A nanobody against a Cas6 protein from Aquificaceae

The target is an Aquificaceae protein containing the C-terminal domain of Cas6, a family known for processing CRISPR RNA. The site spans strands and neighbouring loops and helices, and mixes aromatic side chains with charged ones.

The target sequence is: MPIRCSVCFVPEKPISPEVLKPKYVHGIFFSLLEEGLAERMHRGRVKPFALRFQRLMRAEEELDRFFLEVSFLQEELFPSFLSSLILRESQPTINGLSLRYLKKPYIKEENVKSYSRIYEEAQPRDTIVLDFLTPTSFKRGSFDYPLPEPRLIFRGLIRKWQIFSDLKIDLDLREVVDNHIHIAGAWIRTRKMELSDRAKFTGFTGRVVLYADVRKEAVLKWLNALAAFGEFAGVGRKTTMGFGAVRVGEPEPDEVSE

The starting nanobody is: QVQLVESGGGLVQPGGSLRLSCAASGFPFPFYFPSAMGWFRQAPGQGLEAVAAINYNGRSTYYADSVKGRFTISRDNSKNTLYLQMNSLRAEDTAVYYCAAAEFDFLPAVEAYQYWGQGTLVTVSS

Computed backbone of the complex, before any changes:
């Protein structure tokens, strides 16, 4: 069962959002974990979690507190995370400042949803709207590809779903994902963000409208389930550092003037 | 640049009703809504109080205990507008009401809201 929660951090002094570099926030997150859980979260090529935080979502003013969202793609990780928060005795630090945190993370009911419920609630629509809330990029050989690519979006979501879901995809989606999903519209811009003091990440943000040229409702339902799953798993590279945060946008009567 | 403009405030008698509107503009693409929008209020000499909030798809809402059953938050994506229907108004509802928007979908933590309107005054008096 995918679970998303938010941890509230209260620094000892107000901080600039610029202090919350993705690599450092990732370090704070792992510092909260007891050793056994940290090992489980770090193991493997495909990670069982994704992060979101304010720095990547355009927080520009000094912060008296900040929120770190974490999505767990395996249900059993969440109780272990709660235990780590409760049992931790030391405060994490950032930029030399101590961070208090609320030991009870915030959870919305809609952010606790089984893989079967994600599939059951998915509607077999041929138009899928994705809002990319943080910079999103894909690996292309040794380079970053900072533009939307339907096959890379869905290949990544399928891979994460098949690794972590207790409801396996029982259709072969490869032909559709590779050849029959098109960009019907895009309002995007590329953005360059610091990962740390020495490293940068380039990705796109904005809205992408996808059209699946497919007649089978079962295929459309899986594509929409994968899109909804993307709200937990993220899309593209470095979702464990807050990048690739997506949401399913609302269907619109007319996305273009006709 | 995101802009929020409130309207619909005014003078009303106890037990009366008002509907506040918040016109939102300057979003990065058509039919975009922030992850959360909400109404906050500040009575004279008081701090900001969260009144109600709604997420981008309308499926999750928050209401302060003092307004539950009397106030209704809603949104219209086609008009980029947030509403607060206020019924059975009381003197203690007198405040400046602010519309706010957030990129994060949190409960009513003031610190989660990046965009703010200038406010509209609601006065409940006989």
């Amino acid at each position: 069962m995918p679970i998303r929660c938010s941890v509230c951090f209260v620094p000892e002094k107000p901080i600039s959002p610029e202090v919350l570099k993705p690599k450092y926030v990732h370090g704070i997150f792992f510092s909260l974990l007891e050793e056994g859980l940290a090992e489980r979260m770090h193991r493997g090529r495909v990670k069982p979690f994704a992060l979101r935080f304010q720095r990547l979502m355009r927080a520009e003013e000094e912060l008296d507190r900040f929120f770190l969202e974490v999505s767990f793609l395996q249900e059993e990780l969440f109780p272990s995370f709660l235990s780590s928060l409760i049992l931790r005795e030391s405060q994490p630090t950032i930029n030399g400042l101590s961070l208090r945190y609320l030991k009870k993370p915030y959870i919305k009911e809609e952010n606790v949803k089984s893989y079967s419920r994600i599939y059951e609630e998915a509607q077999p629509r041929d138009t899928i709207v994705l809002d990319f809330l943080t910079p999103t990029s894909f690996k292309r050989g040794s380079f970053d590809y900072p533009l939307p690519e339907p096959r890379l979006i869905f290949r990544g979501l399928i891979r994460k779903w098949q690794i972590f879901s207790d409801l396996k995809i029982d259709l072969d989606l490869r032909e559709v994902v590779d050849n029959h999903i098109h960009i019907a519209g895009a309002w995007i811009r590329t953005r360059k963000m610091e990962l740390s003091d020495r490293a940068k990440f380039t990705g796109f943000t904005g809205r992408v409208v996808l059209y699946a040229d497919v007649r089978k409702e079962a295929v459309l339902k899986w594509l929409n389930a994968l899109a909804a799953f993307g709200e937990f798993a993220g899309v593209g590279r470095k979702t464990t550092m807050g990048f690739g945060a997506v949401r399913v946008g609302e269907p619109e009567p007319d996305e273009v003037s006709e | 640049q995101v802009q929020l403009v409130e309207s619909g405030g005014g003078l009303v008698q106890p037990g009366g009703s008002l509907r506040l509107s918040c016109a939102a503009s300057g979003f990065p693409f058509p039919f975009y809504f922030p992850s959360a929008m909400g109404w906050f209020r500040q009575a004279p000499g008081q701090g900001l109080e969260a009144v109600a909030a709604i997420n981008y798809n309308g499926r999750s809402t928050y209401y302060a205990d003092s307004v539950k059953g009397r106030f209704t938050i809603s949104r219209d994506n086609s008009k980029n507008t947030l509403y607060l229907q206020m019924n059975s108004l009381r003197a203690e509802d007198t405040a400046v009401y602010y519309c706010a928007a957030a990129e994060f979908d949190f409960l009513p933590a003031v610190e989660a809201y990046q965009y703010w309107g200038q406010g509209t005054l609601v006065t409940v008096s006989s």

All structures and outcomes here are computed rather than measured, and real binding may differ. Numbering runs sequentially along each chain, without an antibody scheme.

At the start, the binder's CDR1 lies against target W187 and R207, CDR2 reaches E110, E231 and R247, and CDR3 covers the surface around F67. Each variant is made from the best design so far, called the parent, and compared with it.

The first variant, Y to D at position 56 with F to W at position 104, is predicted to be a far worse binder. In the parent, Y56 of CDR2 rests on target R247 and hydrogen-bonds to E231 and the V248 backbone, while F104 of CDR3 meets target F53, Q54 and E69. The variant cannot be placed reliably. Aspartate may be repelled by E231, or tryptophan may be too bulky, and both edits are dropped.

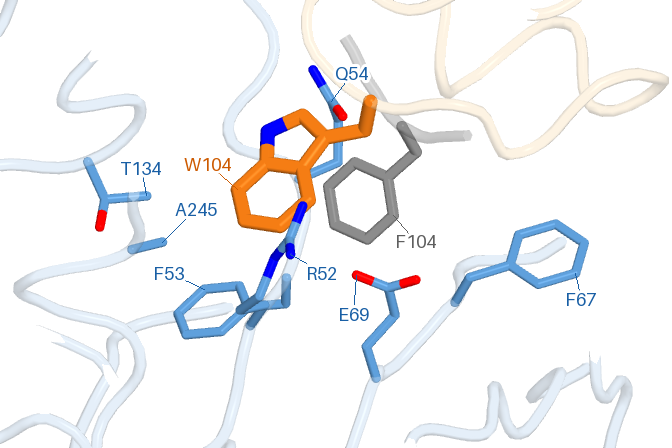
F to W at position 104, with the old side chain gray, the new one orange, and target residues including F53, Q54 and E69 blue. Dashes in these pictures mark polar contacts in a single prediction; the text counts only contacts that most of the models share.

Predicted affinity following R to N at position 59 turns out about unchanged. This CDR2 arginine only grazes target E110, and asparagine finds no lasting partner, so little seems to be at stake. The parent keeps R59.

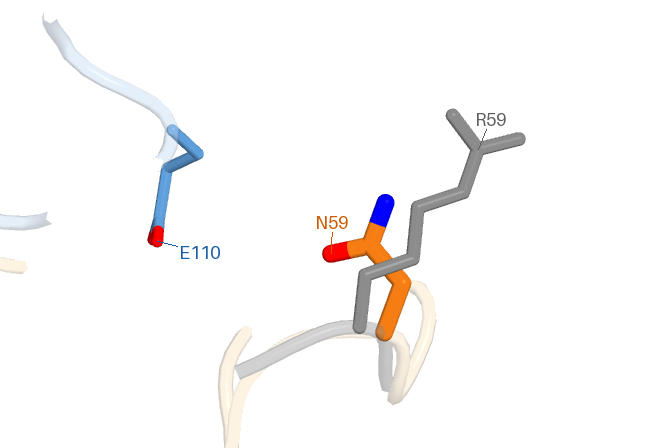
R to N at position 59, beside target E110.

For N to H at position 55, the prediction is reduced binding. The CDR2 asparagine hydrogen-bonds to target E110. The larger ring may not reproduce that geometry, though the modelled complex is too uncertain to show it. N55 stays.

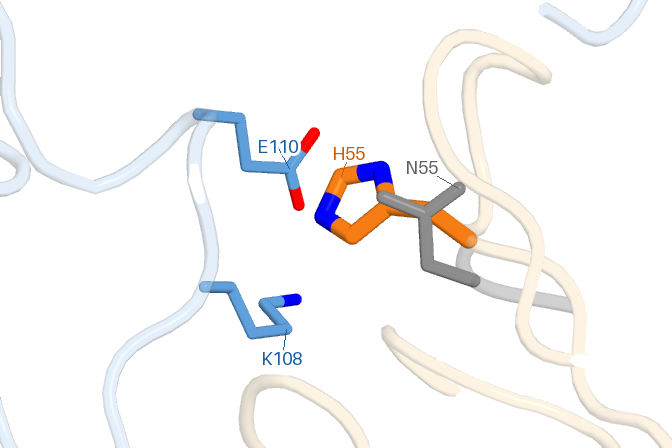
N to H at position 55, with target K108 and E110.

D to T at position 105 is expected to be a neutral change. This CDR3 aspartate forms a salt bridge with target K108 but also sits near the like charge of E110. Threonine merely brushes target E69, and binder S60 gains a hydrogen bond to E110. Losses and gains plausibly cancel, and the edit is not kept.

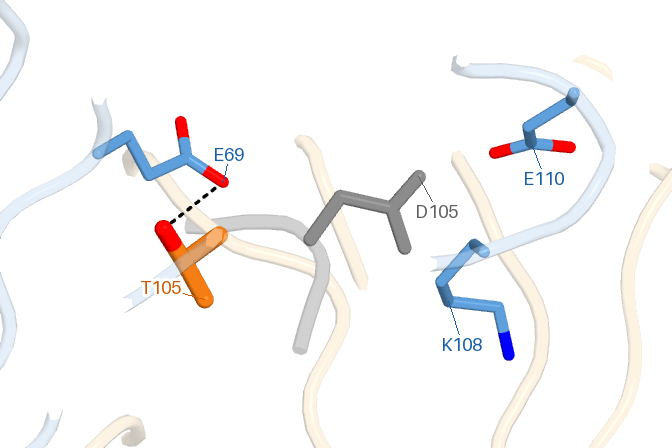
D to T at position 105, with target E69, K108 and E110.

Computed affinity after F to G at position 31 comes out higher. The CDR1 phenylalanine lies against target E252, whereas glycine makes a backbone hydrogen bond to target R207. Binder A112 also gains contact with target F67. A hydrophobic ring probably suits the charged surface around E252 poorly. This variant becomes the parent.

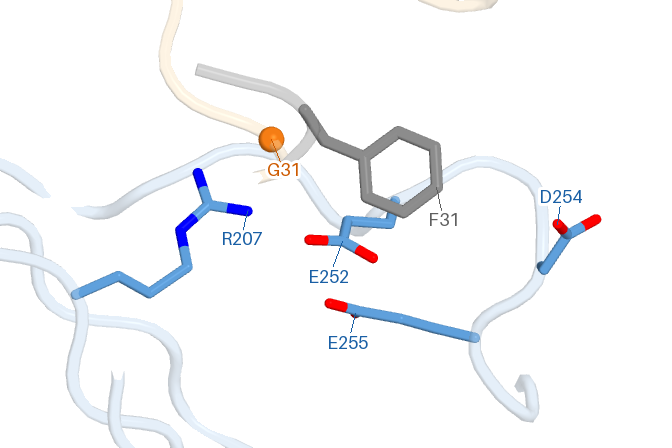
F to G at position 31, with target R207, E252, D254 and E255.

With Y to T at position 32 and S to R at position 35, the prediction is greatly reduced binding. Both CDR1 residues engage target R247 in the parent, Y32 by packing and S35 by a hydrogen bond. No dependable complex emerges for the variant. Losing the ring or bringing two arginines together could each be responsible, and neither edit is retained.

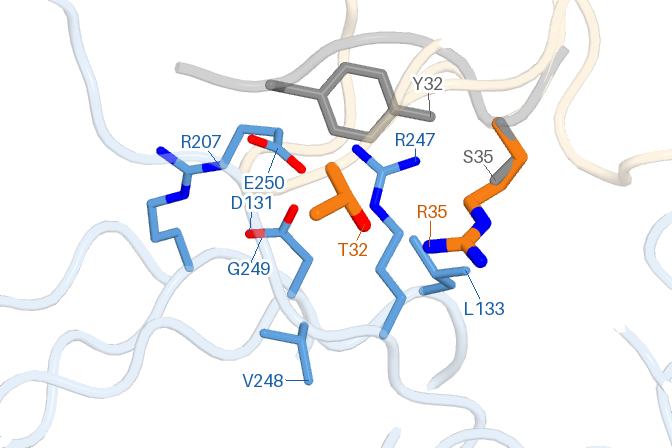
Y to T at position 32 and S to R at position 35, overlaid on the parent's pose near target D131, R207 and R247.

Y to G at position 115 gives what is predicted to be a better binder. Neither residue holds a steady contact from this end of CDR3, so the effect appears indirect. The nanobody shifts, bringing its V2 against target M57 and its P28 and Y32 against target L56, while some contacts lapse, including the bond from its S35 to target R247. G115 is carried forward.

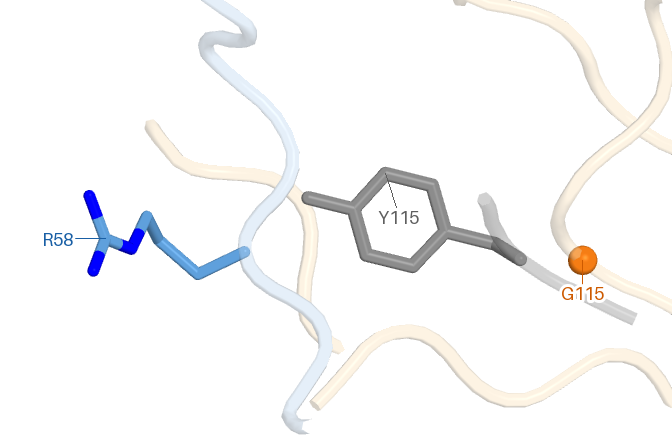
Y to G at position 115, near target R58.

Modelled affinity following G to R at position 31 and F to L at position 106 turns out higher. Where glycine offers a backbone bond, R31 lies along target R207 and E252 and forms salt bridges with D254 and E255. In CDR3, L106 keeps the phenylalanine's contacts with target S6, F67 and Y106. Charge pairing is an appealing explanation, but neither edit is tested alone. Both enter the parent.

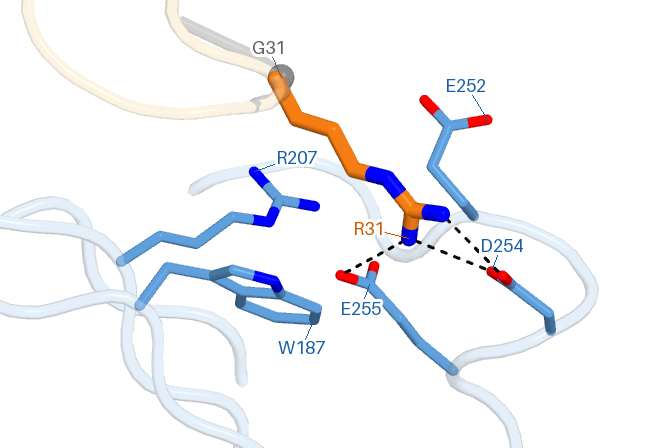
G to R at position 31, with target R207, E252, D254 and E255.

For Q to Y at position 114, the prediction is weaker binding. The CDR3 glutamine only skims target Q54 and R65. Tyrosine settles against target M57, but binder Y56 loses its hydrogen bond to target E231, and binder E111 loses its packing against target Y106. These losses may outweigh the gain, and the parent stands.

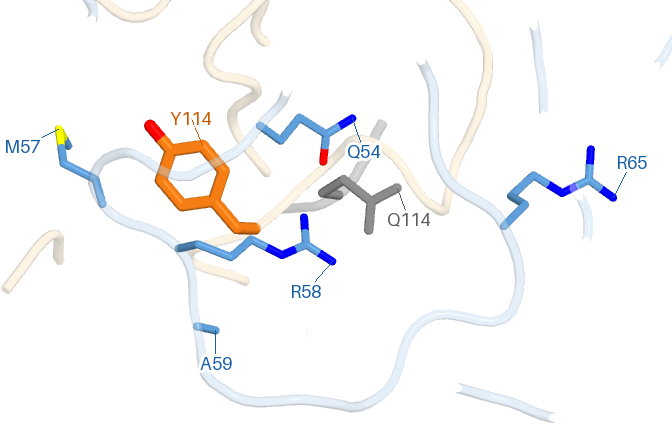
Q to Y at position 114, with target Q54, M57 and R65.

Q to Y at position 114 together with G to Y at position 115 is expected to make a better binder. Both positions go from glancing contact to close engagement. Y114 lies against target R55, L63 and R65 and hydrogen-bonds to the R65 backbone. Y115 meets target M57 and R58 and hydrogen-bonds to R55 and the M57 backbone. Since each tyrosine is unfavorable in an earlier design lacking the other, the two appear to cooperate. The pair is carried forward.

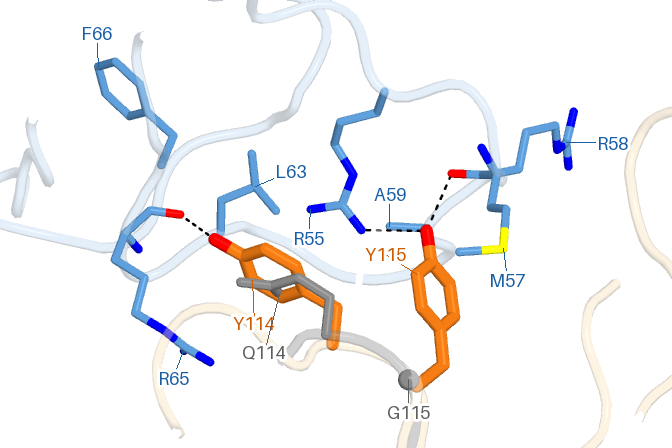
Q to Y at position 114 and G to Y at position 115, with target R55, M57, R58, L63 and R65.

Predicted affinity after R to Y at position 31 and A to K at position 112 is far lower. The parent's R31 pairs with target D254 and E255, and its A112 in CDR3 touches target F67. The variant has no trustworthy placement. Tyrosine cannot form those salt bridges, and lysine may crowd F67, but their shares of the loss are unknown. Both edits are discarded.

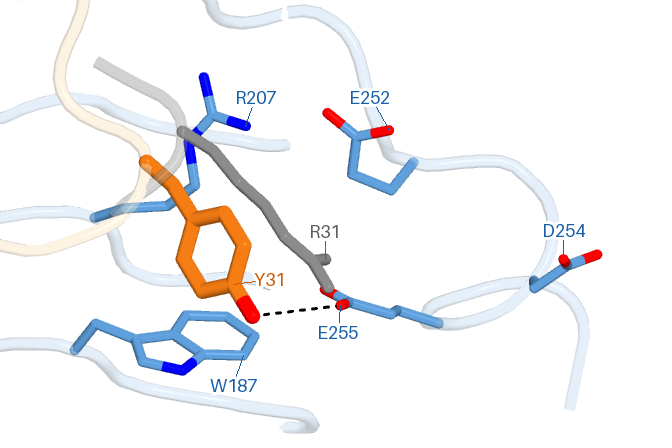
R to Y at position 31, with target R207, E252, D254 and E255.

With L to V at position 106 and Y to Q at position 114, the prediction is much weaker binding. The shorter valine still reaches target F67 and Y106 but no longer S6. Glutamine gives up the tyrosine's hold on target R55, L63 and R65, and binder E111 loses its backbone bond to R65. Either edit could contribute, and the parent is unchanged.

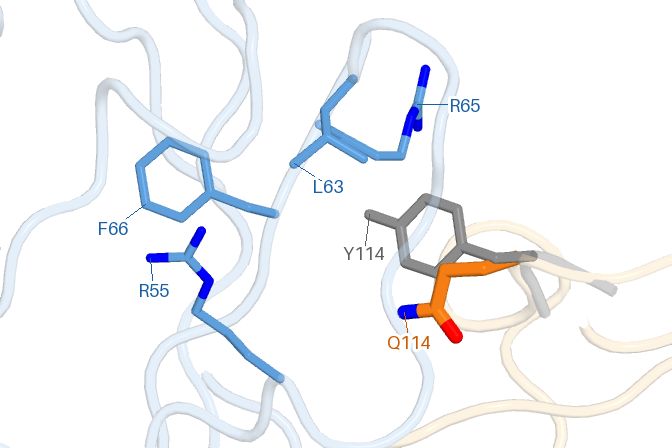
Y to Q at position 114, with target R55, L63 and R65.

F to P at position 33 is modelled as a far worse binder. The backbone hydrogen bond from this CDR1 position to target R247 survives, so the direct contact does not explain the result. Proline may instead distort the loop: although other contacts appear, binder V2, P28 and F29 part from target M57, L56 and D131, respectively. F33 stays.

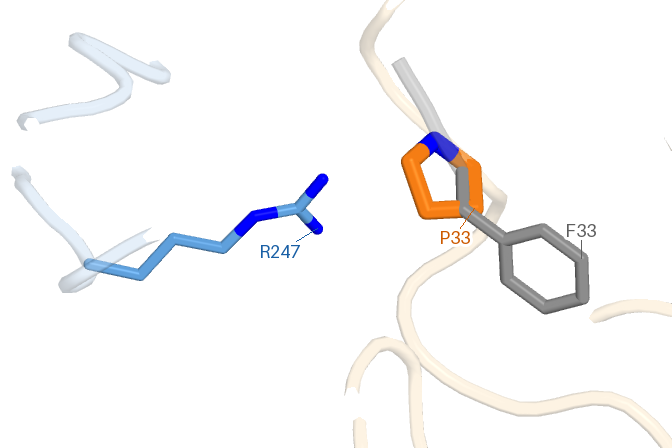
F to P at position 33, beside target R247.

Computed affinity following P to G at position 28 turns out lower. The CDR1 proline rests on target L56, whereas glycine scarcely reaches target R189, and the neighbouring binder F29 loses target D131 and R207. Proline's rigidity may help hold this stretch in place. P28 is kept.

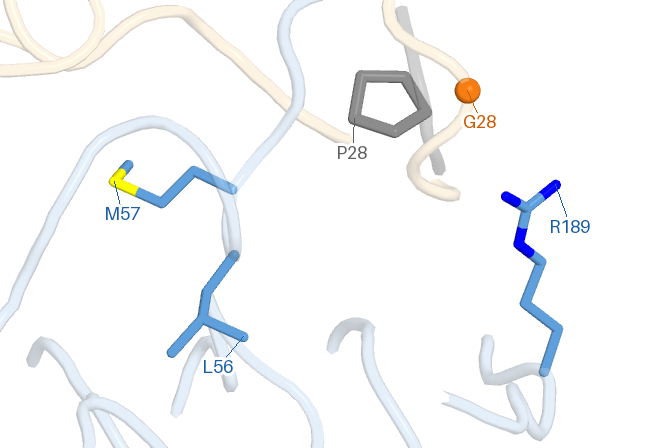
P to G at position 28, with target L56, M57 and R189.

For E to V at position 103, the prediction is sharply reduced binding. This CDR3 glutamate forms a salt bridge with target R55 and hydrogen-bonds to the backbone of L56 and M57. A valine side chain can do neither, which probably explains why no convincing complex is found. The parent retains E103.

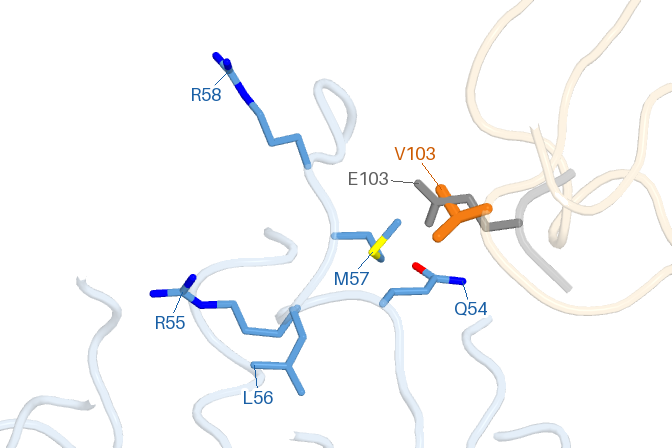
E to V at position 103, with target R55, L56 and M57.

The best design overall is the parent with the paired tyrosines, which is predicted to bind far better than the start through a confidently modelled interface. Its net edits are F to R at position 31, F to L at position 106 and Q to Y at position 114.

Its sequence is: QVQLVESGGGLVQPGGSLRLSCAASGFPFPRYFPSAMGWFRQAPGQGLEAVAAINYNGRSTYYADSVKGRFTISRDNSKNTLYLQMNSLRAEDTAVYYCAAAEFDLLPAVEAYYYWGQGTLVTVSS

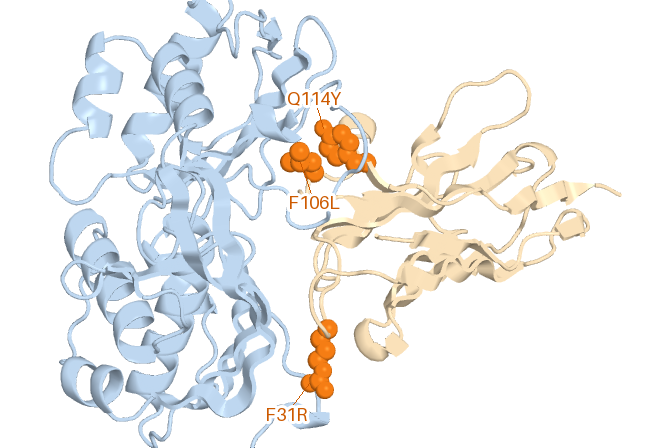
The final complex, with the target pale blue, the binder pale orange and the side chains that differ from the start as orange spheres.

Against this target, the predictions favor a binder that grips the stretch from R55 to R65, using glutamate at binder position 103 and tyrosines at both 114 and 115. They favor arginine at position 31, facing the acidic target residues D254 and E255, and nonpolar side chains at 104, 106 and 112 around target F67. The best design also keeps P28 and F33, probably for the shape of CDR1, along with N55 and the hydrogen-bonding Y56 in CDR2.

They disfavor an aromatic ring at binder position 31, a lone tyrosine at 114 or 115, glycine at 28, proline at 33, histidine at 55 and valine at 103. New charges at 35, 56 and 112 also look risky, though each is seen only alongside another edit.